Client: My target is a MORN repeat variant from Algoriphagus boritolerans, possibly just one domain of it, and my starting design is a 65-residue minibinder.

Target sequence: MTKILRFLLLFLTFGCVETKNSNYDAMEFVVELNEDGVIKGSGFKKNNKREGEWKFFVNDKLSSIIEYKGDLMNGKEIWFDRCSGRVIEEGENKLGKPSGPWYRYLYGELVSISNYEKDTFEIVYYNIKFKDANEIPPPPNIKNCD

Starting binder: MNKEPYVEFKGDKLIITRYNLDDEPIVREIPLEGKSADDILYELKAAVNPLSYRKLADIVEKELK

Structure prediction before any mutation:
């Protein structure tokens, strides 16, 4: 079960919540918590739907940044190696689906570029240096980032 | 197009199978013990392409509940 902690009052303690216009001010900053009370994600919601840039965390480390429009992934999507902070994958979405070029990285080096359209993709670049390694990404150190 | 990745739950492990450019299977076994659903989904994301992740993540989430 995902716990949702709304920080509307914290963000608006400098301005009263009761004065907020529901039309535009229906945008509210939301923090989602895991079952242990640790931040799982945060961003804005409009009419109870994710809107704009959302950040997601696993074990208190930034895991991804995803743009939404009305709860649909729309815009940029970036995934990180939670230990190094390096990008491991990035691309764009249109209405909840990958669209256009998507980039995958290993240890900061470009491994591949795939072009997505609708429900399919084509690999348009593949770094031969990573032929066998690319099929098995390095295991993330989920518990410990030494 | 490469063969589609798939997942299996065997014992206390999530087994992820995907295929390399030569259509050879690449298998990753993820022990479930001591891991949150979010940890397991992150490992799945790292193992497969975006289209497969979206399909397989729903399956994994249901099995973990």
């Amino acid at each position: 079960m995902t716990k949702i902690l709304r920080f509307l009052l914290l963000f608006l303690t400098f301005g009263c919540v009761e004065t907020k216009n529901s039309n535009y001010d229906a945008m509210e900053f939301v923090v989602e918590l895991n079952e242990d009370g640790v931040i799982k994600g945060s961003g804005f919601k409009k009419n109870n739907k994710r809107e704009g840039e959302w950040k997601f965390f696993v074990n208190d480390k930034l895991s991804s940044i995803i743009e939404y429009k009305g709860d649909l992934m729309n815009g940029k999507e970036i995934w990180f190696d939670r230990c190094s902070g390096r990008v491991i994958e990035e691309g764009e979405n249109k209405l909840g689906k990958p669209s256009g070029p998507w980039y995958r990285y290993l240890y900061g080096e470009l491994v591949s570029i795939s072009n997505y359209e609708k429900d399919t993709f084509e690999i348009v670049y593949y770094n031969i240096k990573f032929k066998d390694a690319n099929e098995i990404p390095p295991p993330p150190n989920i518990k410990n980032c030494d | 197009m490469n063969k589609e990745p798939y997942v299996e739950f065997k014992g206390d492990k999530l087994i992820i199978t995907r295929y390399n450019l030569d259509d050879e299977p690449i298998v990753r076994e993820i022990p479930l013990e001591g891991k949150s659903a979010d940890d397991i989904l992150y490992e799945l994301k790292a193992a497969v392409n975006p289209l497969s992740y979206r399909k397989l993540a729903d399956i994994v989430e249901k099995e973990l509940k």

What is the site like?

Consultant: It spans strands and loops. The target's strands present aromatic residues such as Trp79, Trp102 and Tyr116 beside charged Glu77, Glu89 and Arg104, while its loops include a proline-rich stretch near the C-terminus. All structures and binding outcomes here are computed, not measured. Each design is compared with the baseline, the best so far, and its mutations carry forward only if it does better.

Client: Is L21F+E43R expected to enhance or reduce affinity?

Consultant: Neither is expected, so the starting design stays the baseline. Binder Leu21 rests against target Tyr126, whereas phenylalanine only grazes it and Ile123. Binder Arg43 gives up glutamate's contacts with target Pro140 and Ile142 and sits near the likewise positive Arg82. The contacts don't explain why this costs so little.

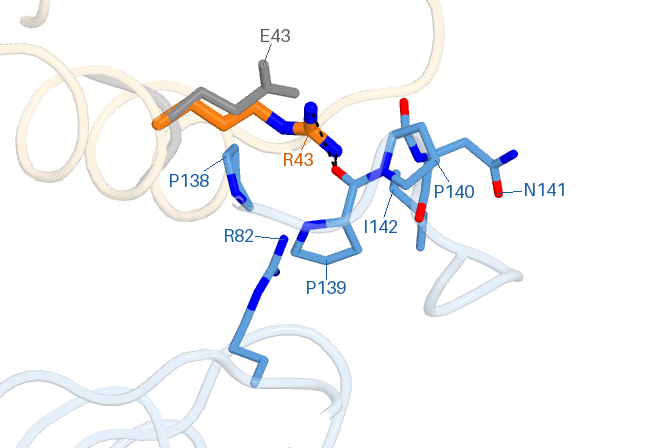
E43R near target Arg82, Pro140 and Ile142, with the old side chain gray, the new one orange and target residues blue. Here and below, any dashes link polar atoms that lie close in one sampled model; a bond that most other predictions lack is treated as absent in the text.

Client: Could N2L+Y42R boost binding?

Consultant: No, it is predicted to reduce binding sharply. Binder Leu2 gains contacts with target Phe121 and Ile123, but replacing Tyr42 removes a ring lying against target Ser63, Trp79 and Arg82. Arginine keeps the hydrogen bond to target Phe80's backbone, yet brings positive charge beside Arg82. Lost packing and repulsion probably outweigh the gain.

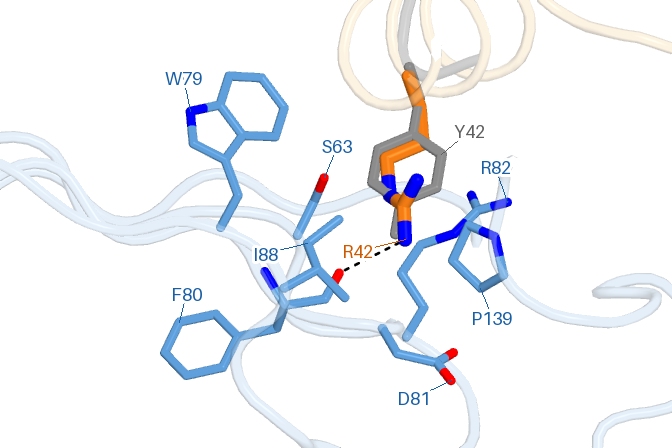
Y42R with target Ser63, Trp79, Phe80 and Arg82.

Client: If A46R+L51T were the only difference from the baseline, would binding remain the same?

Consultant: No, it is predicted to decrease. Binder Arg46 keeps alanine's backbone hydrogen bond to target Arg104 and adds contacts with Ile88 and the proline-rich loop. However, binder Leu51 fits against target Pro98, Tyr116, Asp119 and Thr120, a patch the shorter, polar threonine hardly reaches. That may be the cost.

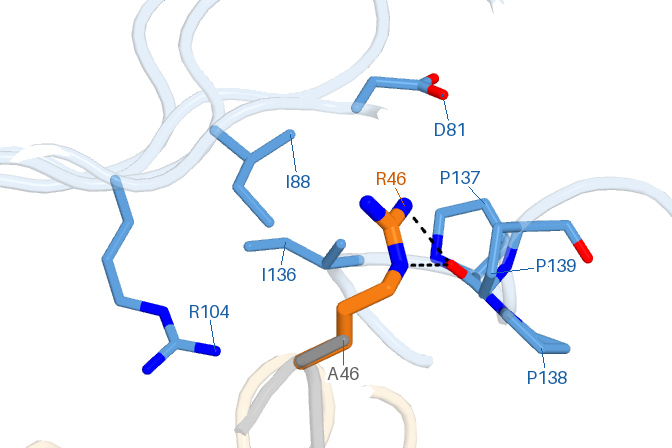
A46R with target Ile88, Arg104, Ile136, Pro137 and Pro139.

Client: Does R18Q+Y42E make the binder stickier?

Consultant: No, it is predicted to be far less sticky, with no reliable placement on the target. Glutamine lacks the charge for binder Arg18's salt bridge to target Glu135, and glutamate lacks Tyr42's ring. Either loss could be responsible.

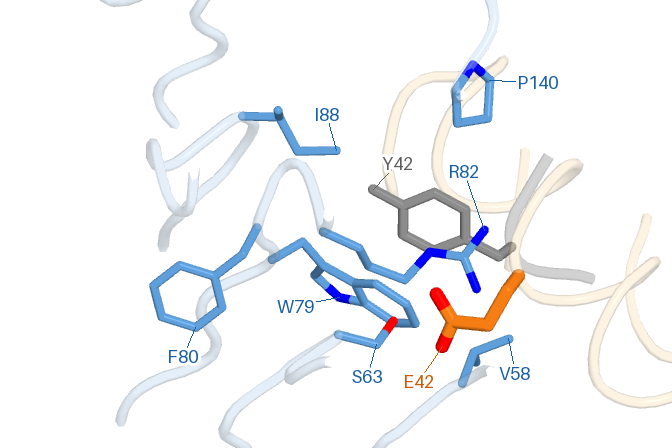
Y42E overlaid on the baseline pose, near target Ser63, Trp79 and Arg82.

Client: In the model, does E43K+N49M tighten or loosen the complex?

Consultant: It loosens the modelled complex considerably. Binder Lys43 trades target Pro140 and Ile142 for Ile136 and approaches positive Arg82. Binder Met49 keeps asparagine's contact with target Phe121 and also meets Arg104. Since the earlier design with arginine at 43 is predicted to hold level, I suspect the methionine, though nothing isolates it.

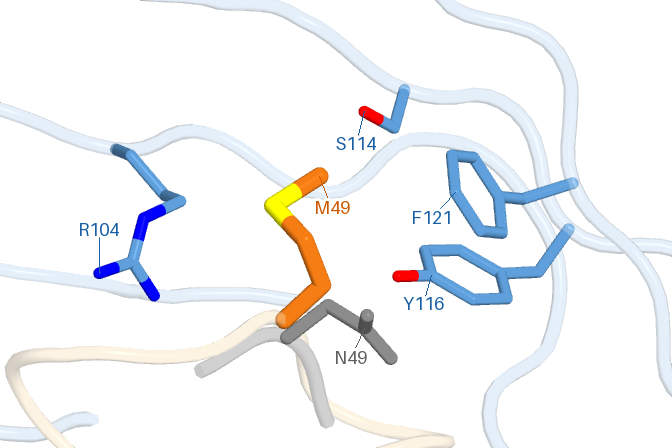
N49M with target Arg104 and Phe121.

Client: I only have budget for variants that improve binding. Does N20Y+R28I qualify?

Consultant: It doesn't; predicted binding drops steeply. Binder Tyr20 reaches target Tyr126 and Ile136, where asparagine has no lasting contact, while Ile28 loses arginine's light touch on the target's prolines. Binder Asp22 also loses its salt bridge to target Lys131, so the new ring may disturb how this edge sits.

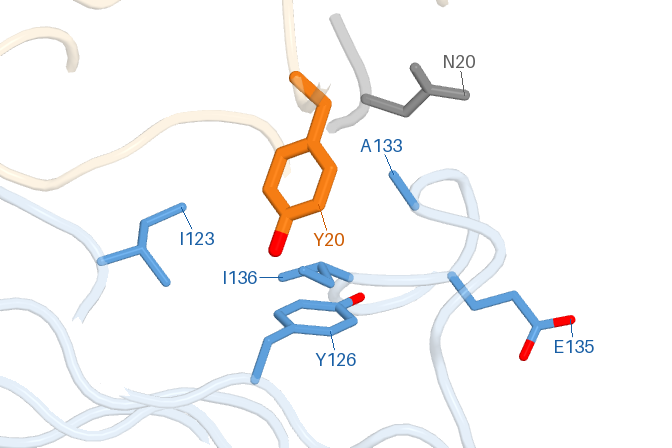
N20Y with target Tyr126 and Ile136.

Client: Should I expect L21S+A46L to raise or lower affinity?

Consultant: It is expected to lower it. Binder Ser21 loses leucine's contact with target Tyr126. Binder Leu46 retains the backbone bond to target Arg104 and adds packing on Ile88. The lost hydrophobic contact could be the reason, or extra bulk at 46 may be unwelcome.

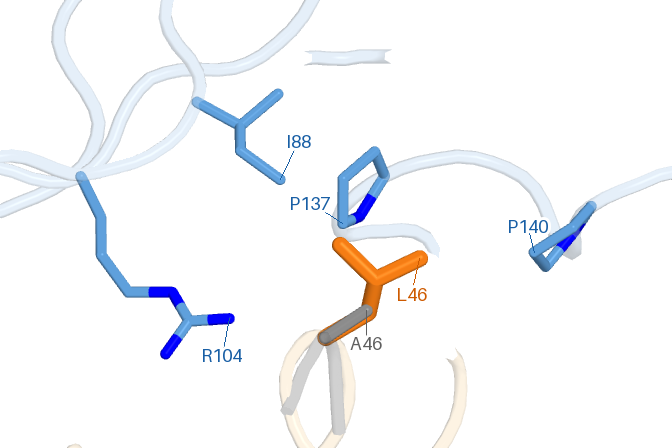
A46L with target Ile88 and Arg104.

Client: Could K45Y+V48A strengthen binding?

Consultant: No, it is predicted to weaken binding greatly, and the binder has no trustworthy pose. Binder Lys45 lies against target Trp79 and forms salt bridges with Glu77 and Glu89, which neutral tyrosine cannot do. Binder Val48 bonds to target Arg104 through its backbone, as alanine could, so the lysine is the likelier loss.

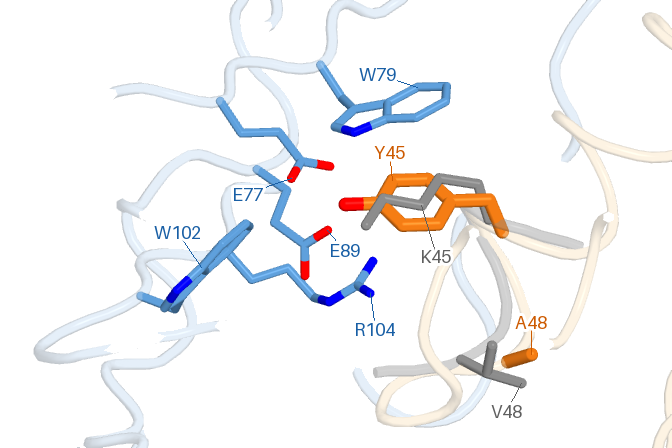
K45Y+V48A overlaid on the baseline pose, near target Glu77, Trp79, Glu89 and Arg104.

Client: With R28I+A46G as the only change, would binding stay the same?

Consultant: No, it is predicted to increase, making this the new baseline. Binder Ile28 settles against hydrophobic target Ile136, where arginine only brushes the neighboring prolines. Binder Gly46 keeps the backbone bond to target Arg104. R28I makes no steady contact when paired with N20Y, so context matters; perhaps removing alanine's methyl group lets the surfaces fit closer.

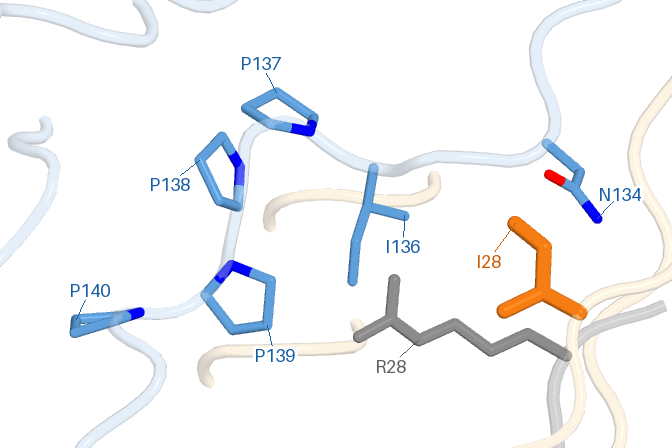
R28I with target Asn134, Ile136 and Pro137 through Pro140.

Client: Is the binder stickier with D39E+Y53F?

Consultant: Yes, it is predicted to be stickier, and both mutations join R28I+A46G in the baseline. Binder Glu39 loses aspartate's salt bridge to target Arg82, but keeps the hydrogen bond to Asn59, and its longer side chain packs against Val58 and Asn59. Neither tyrosine nor phenylalanine at binder position 53 steadily touches the target. The added packing may help, but the credit can't be divided.

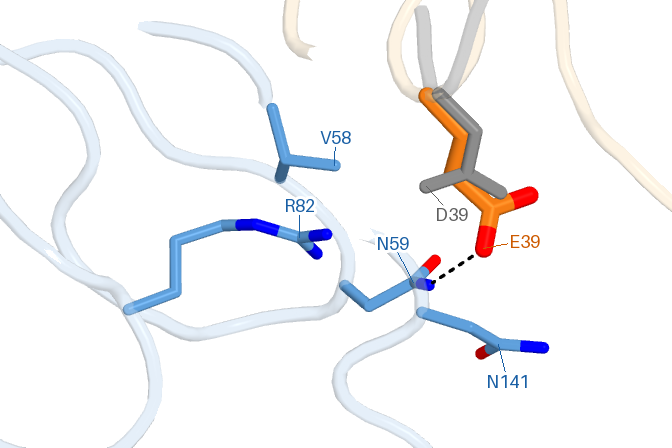
D39E with target Val58, Asn59 and Arg82.

Client: Does I28R+N49F tighten or loosen the modelled complex?

Consultant: It is predicted to loosen it greatly. Restoring arginine removes binder Ile28's packing on target Asn134 and Ile136, while binder Phe49 leaves target Phe121 for Arg104, Leu106 and Pro137. The binder shifts, losing the baseline's hydrogen bonds from Arg18 to target Ala133's backbone and from Asn20 to target Asp132.

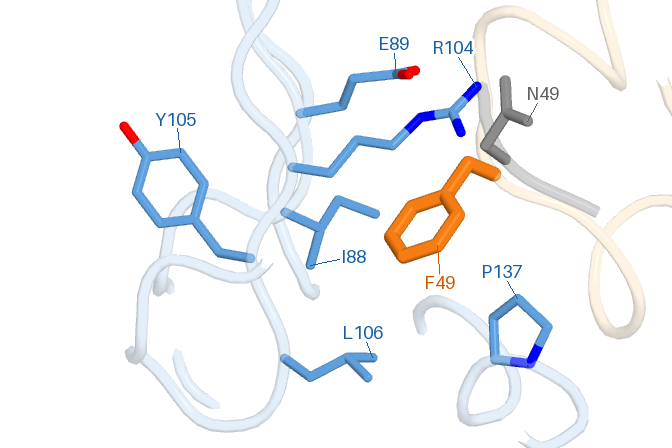
N49F near target Arg104, Leu106 and Pro137, with the old binder overlaid on the new pose.

Client: Does N49F+S52F earn a place in my budget for improved binders?

Consultant: It doesn't; predicted binding goes down. Both new rings touch target Phe121, which binder Ser52 doesn't steadily reach, and Phe49 also meets target Ile136 and Pro137. But the binder moves again, losing those same hydrogen bonds and Leu21's contact with target Tyr126. The added bulk seems to displace contacts elsewhere.

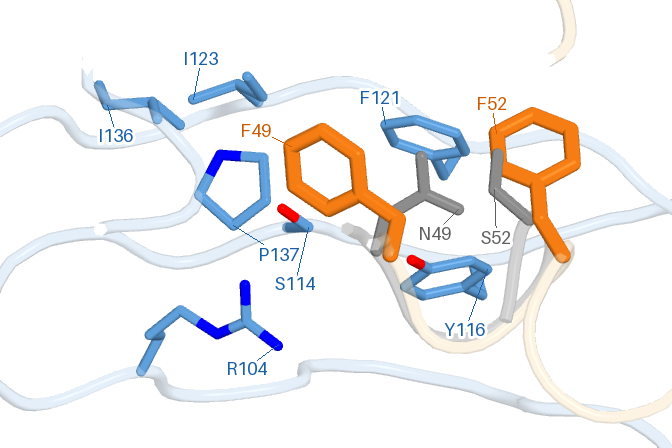
N49F+S52F with target Phe121, Ile136 and Pro137.

Client: Is N49F+P50V expected to be affinity-enhancing or affinity-reducing?

Consultant: It is expected to be strongly reducing, with no dependable pose. Binder Pro50 nestles among target Glu89, Pro98, Trp102 and Tyr116. Proline stacks well on aromatic rings and stiffens the start of a helix, so valine may sacrifice both benefits, on top of any crowding from Phe49.

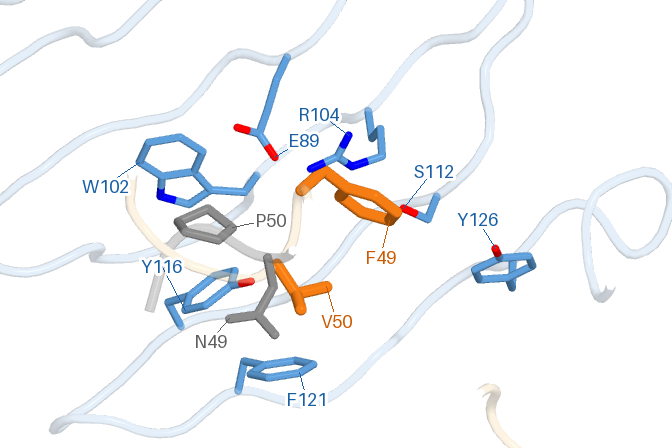
N49F+P50V overlaid on the baseline pose, near target Glu89, Trp102, Tyr116 and Phe121.

Client: Might E43F+A47I improve binding?

Consultant: No, it is expected to reduce it. Binder Phe43 exchanges glutamate's contacts with target Ile136 and Pro140 for Pro139 and Ile142. Binder Ile47 also meets target Pro139, where alanine just skims Ile136. The hydrogen bonds to target Asp132 and Ala133 and the salt bridge to Lys131 disappear, suggesting that bulk here unsettles the loop contacts.

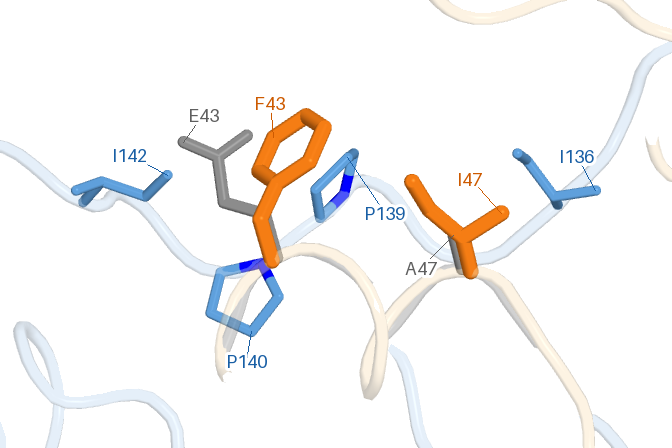
E43F+A47I with target Ile136, Pro139, Pro140 and Ile142.

Client: If only D22Y+K45V differed from the baseline, would binding hold steady?

Consultant: No, it is predicted to fall. Binder Tyr22 replaces the salt bridge to target Lys131 with a glancing contact. Binder Val45 still touches target Trp79 but cannot pair with Glu77 or Glu89. Both mutations remove complementary charges, which plausibly explains the decline.

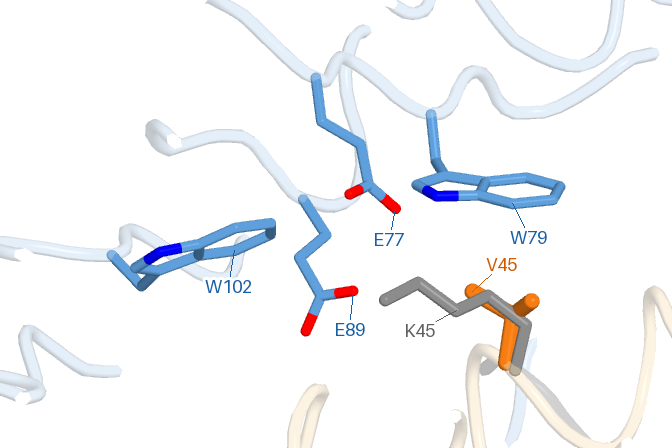
K45V with target Glu77, Trp79 and Glu89.

Client: Does Y42L+N49Y make it stickier?

Consultant: No, far less sticky in the prediction. Binder Leu42 still packs against target Trp79 and Arg82, but loses tyrosine's hydrogen bonds to the backbone of Phe80 and Arg82. Binder Tyr49 adds target Arg104 to its Phe121 contact, and the pose shifts. Greasiness alone may not suffice at 42, though the enlarged residue 49 is also suspect.

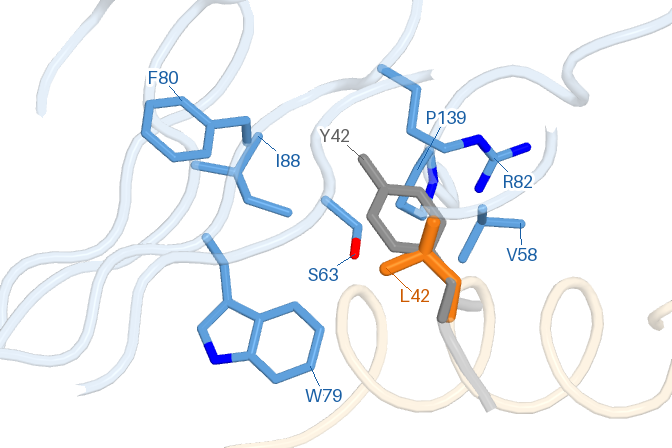
Y42L with target Val58, Trp79, Phe80 and Arg82.

Client: Is the modelled complex tighter or looser with I28V+L51V?

Consultant: It is predicted to be looser. Binder Val28 falls short of target Asn134 and Ile136, and Val51 keeps target Pro98, Tyr116 and Asp119 but loses Thr120. Both stay hydrophobic while dropping a carbon, so reach appears to matter.

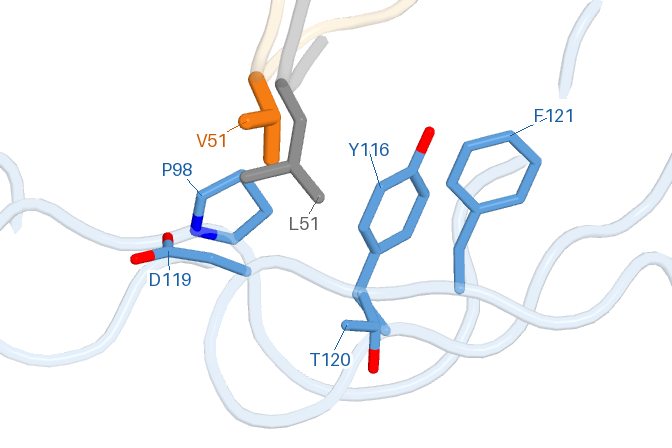
L51V with target Pro98, Tyr116, Asp119 and Thr120.

Client: If I fund only gains in binding, does K45Q+A47K qualify?

Consultant: It doesn't; predicted binding falls a long way. Binder Gln45 touches target Ile88 instead of Trp79, Glu77 and Glu89, and binder Lys47 presses on target Ile136, which alanine only grazes. The binder shifts and loses its hydrogen bonds to target Asp132 and Ala133. A polar but uncharged residue seems unable to replace Lys45.

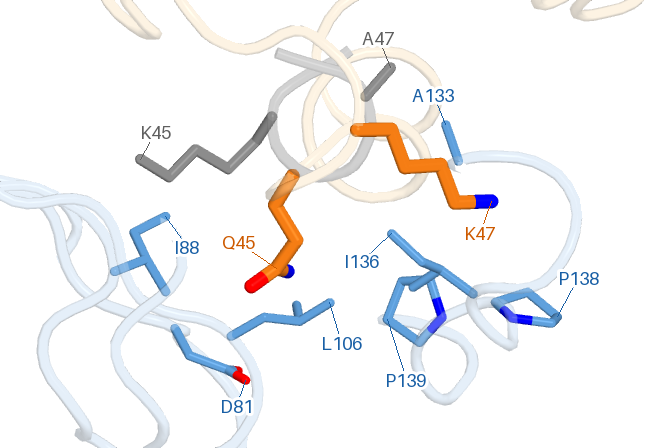
K45Q+A47K near target Ile88 and Ile136, with the old binder overlaid on the new pose.

Client: Which design is best overall?

Consultant: The one carrying R28I+D39E+A46G+Y53F. It is predicted to bind better than the start, with a confidently modelled interface.

Its sequence is: MNKEPYVEFKGDKLIITRYNLDDEPIVIEIPLEGKSADEILYELKGAVNPLSFRKLADIVEKELK

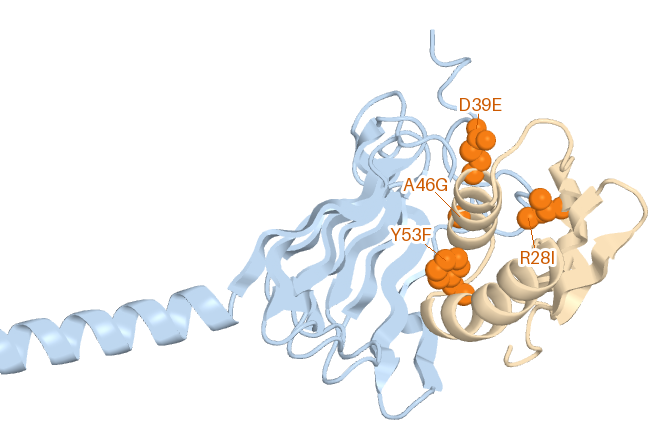
The final complex, with the target pale blue, the binder pale orange and side chains that differ from the start as orange spheres.

Client: So what does this target want from a binder?

Consultant: Every design pairs mutations, so individual roles are inferred. The predictions favor a core of binder Tyr42, whose ring packs on target Trp79 while the residue hydrogen-bonds to nearby backbone, and positive Lys45 between target Glu77 and Glu89. Next come Pro50 against target Trp102 and Tyr116, and a full-length leucine at 51 against Pro98 and Tyr116. Binder Arg54, never varied, also pairs with target Glu77.

Around that core, they favor isoleucine at binder position 28 for target Ile136, glutamate at 39 for Val58 and Asn59, and glycine at 46, whose backbone bonds to Arg104. Binder Arg18, Asn20 and Asp22 supply polar partners for the target's loop from Lys131 to Ala133.

They disfavor neutralizing binder Lys45, replacing Tyr42 or Pro50, shortening 28 or 51, and enlarging 46, 47 or 49. Larger side chains often add local contacts, yet predicted binding falls, frequently as contacts elsewhere slip away.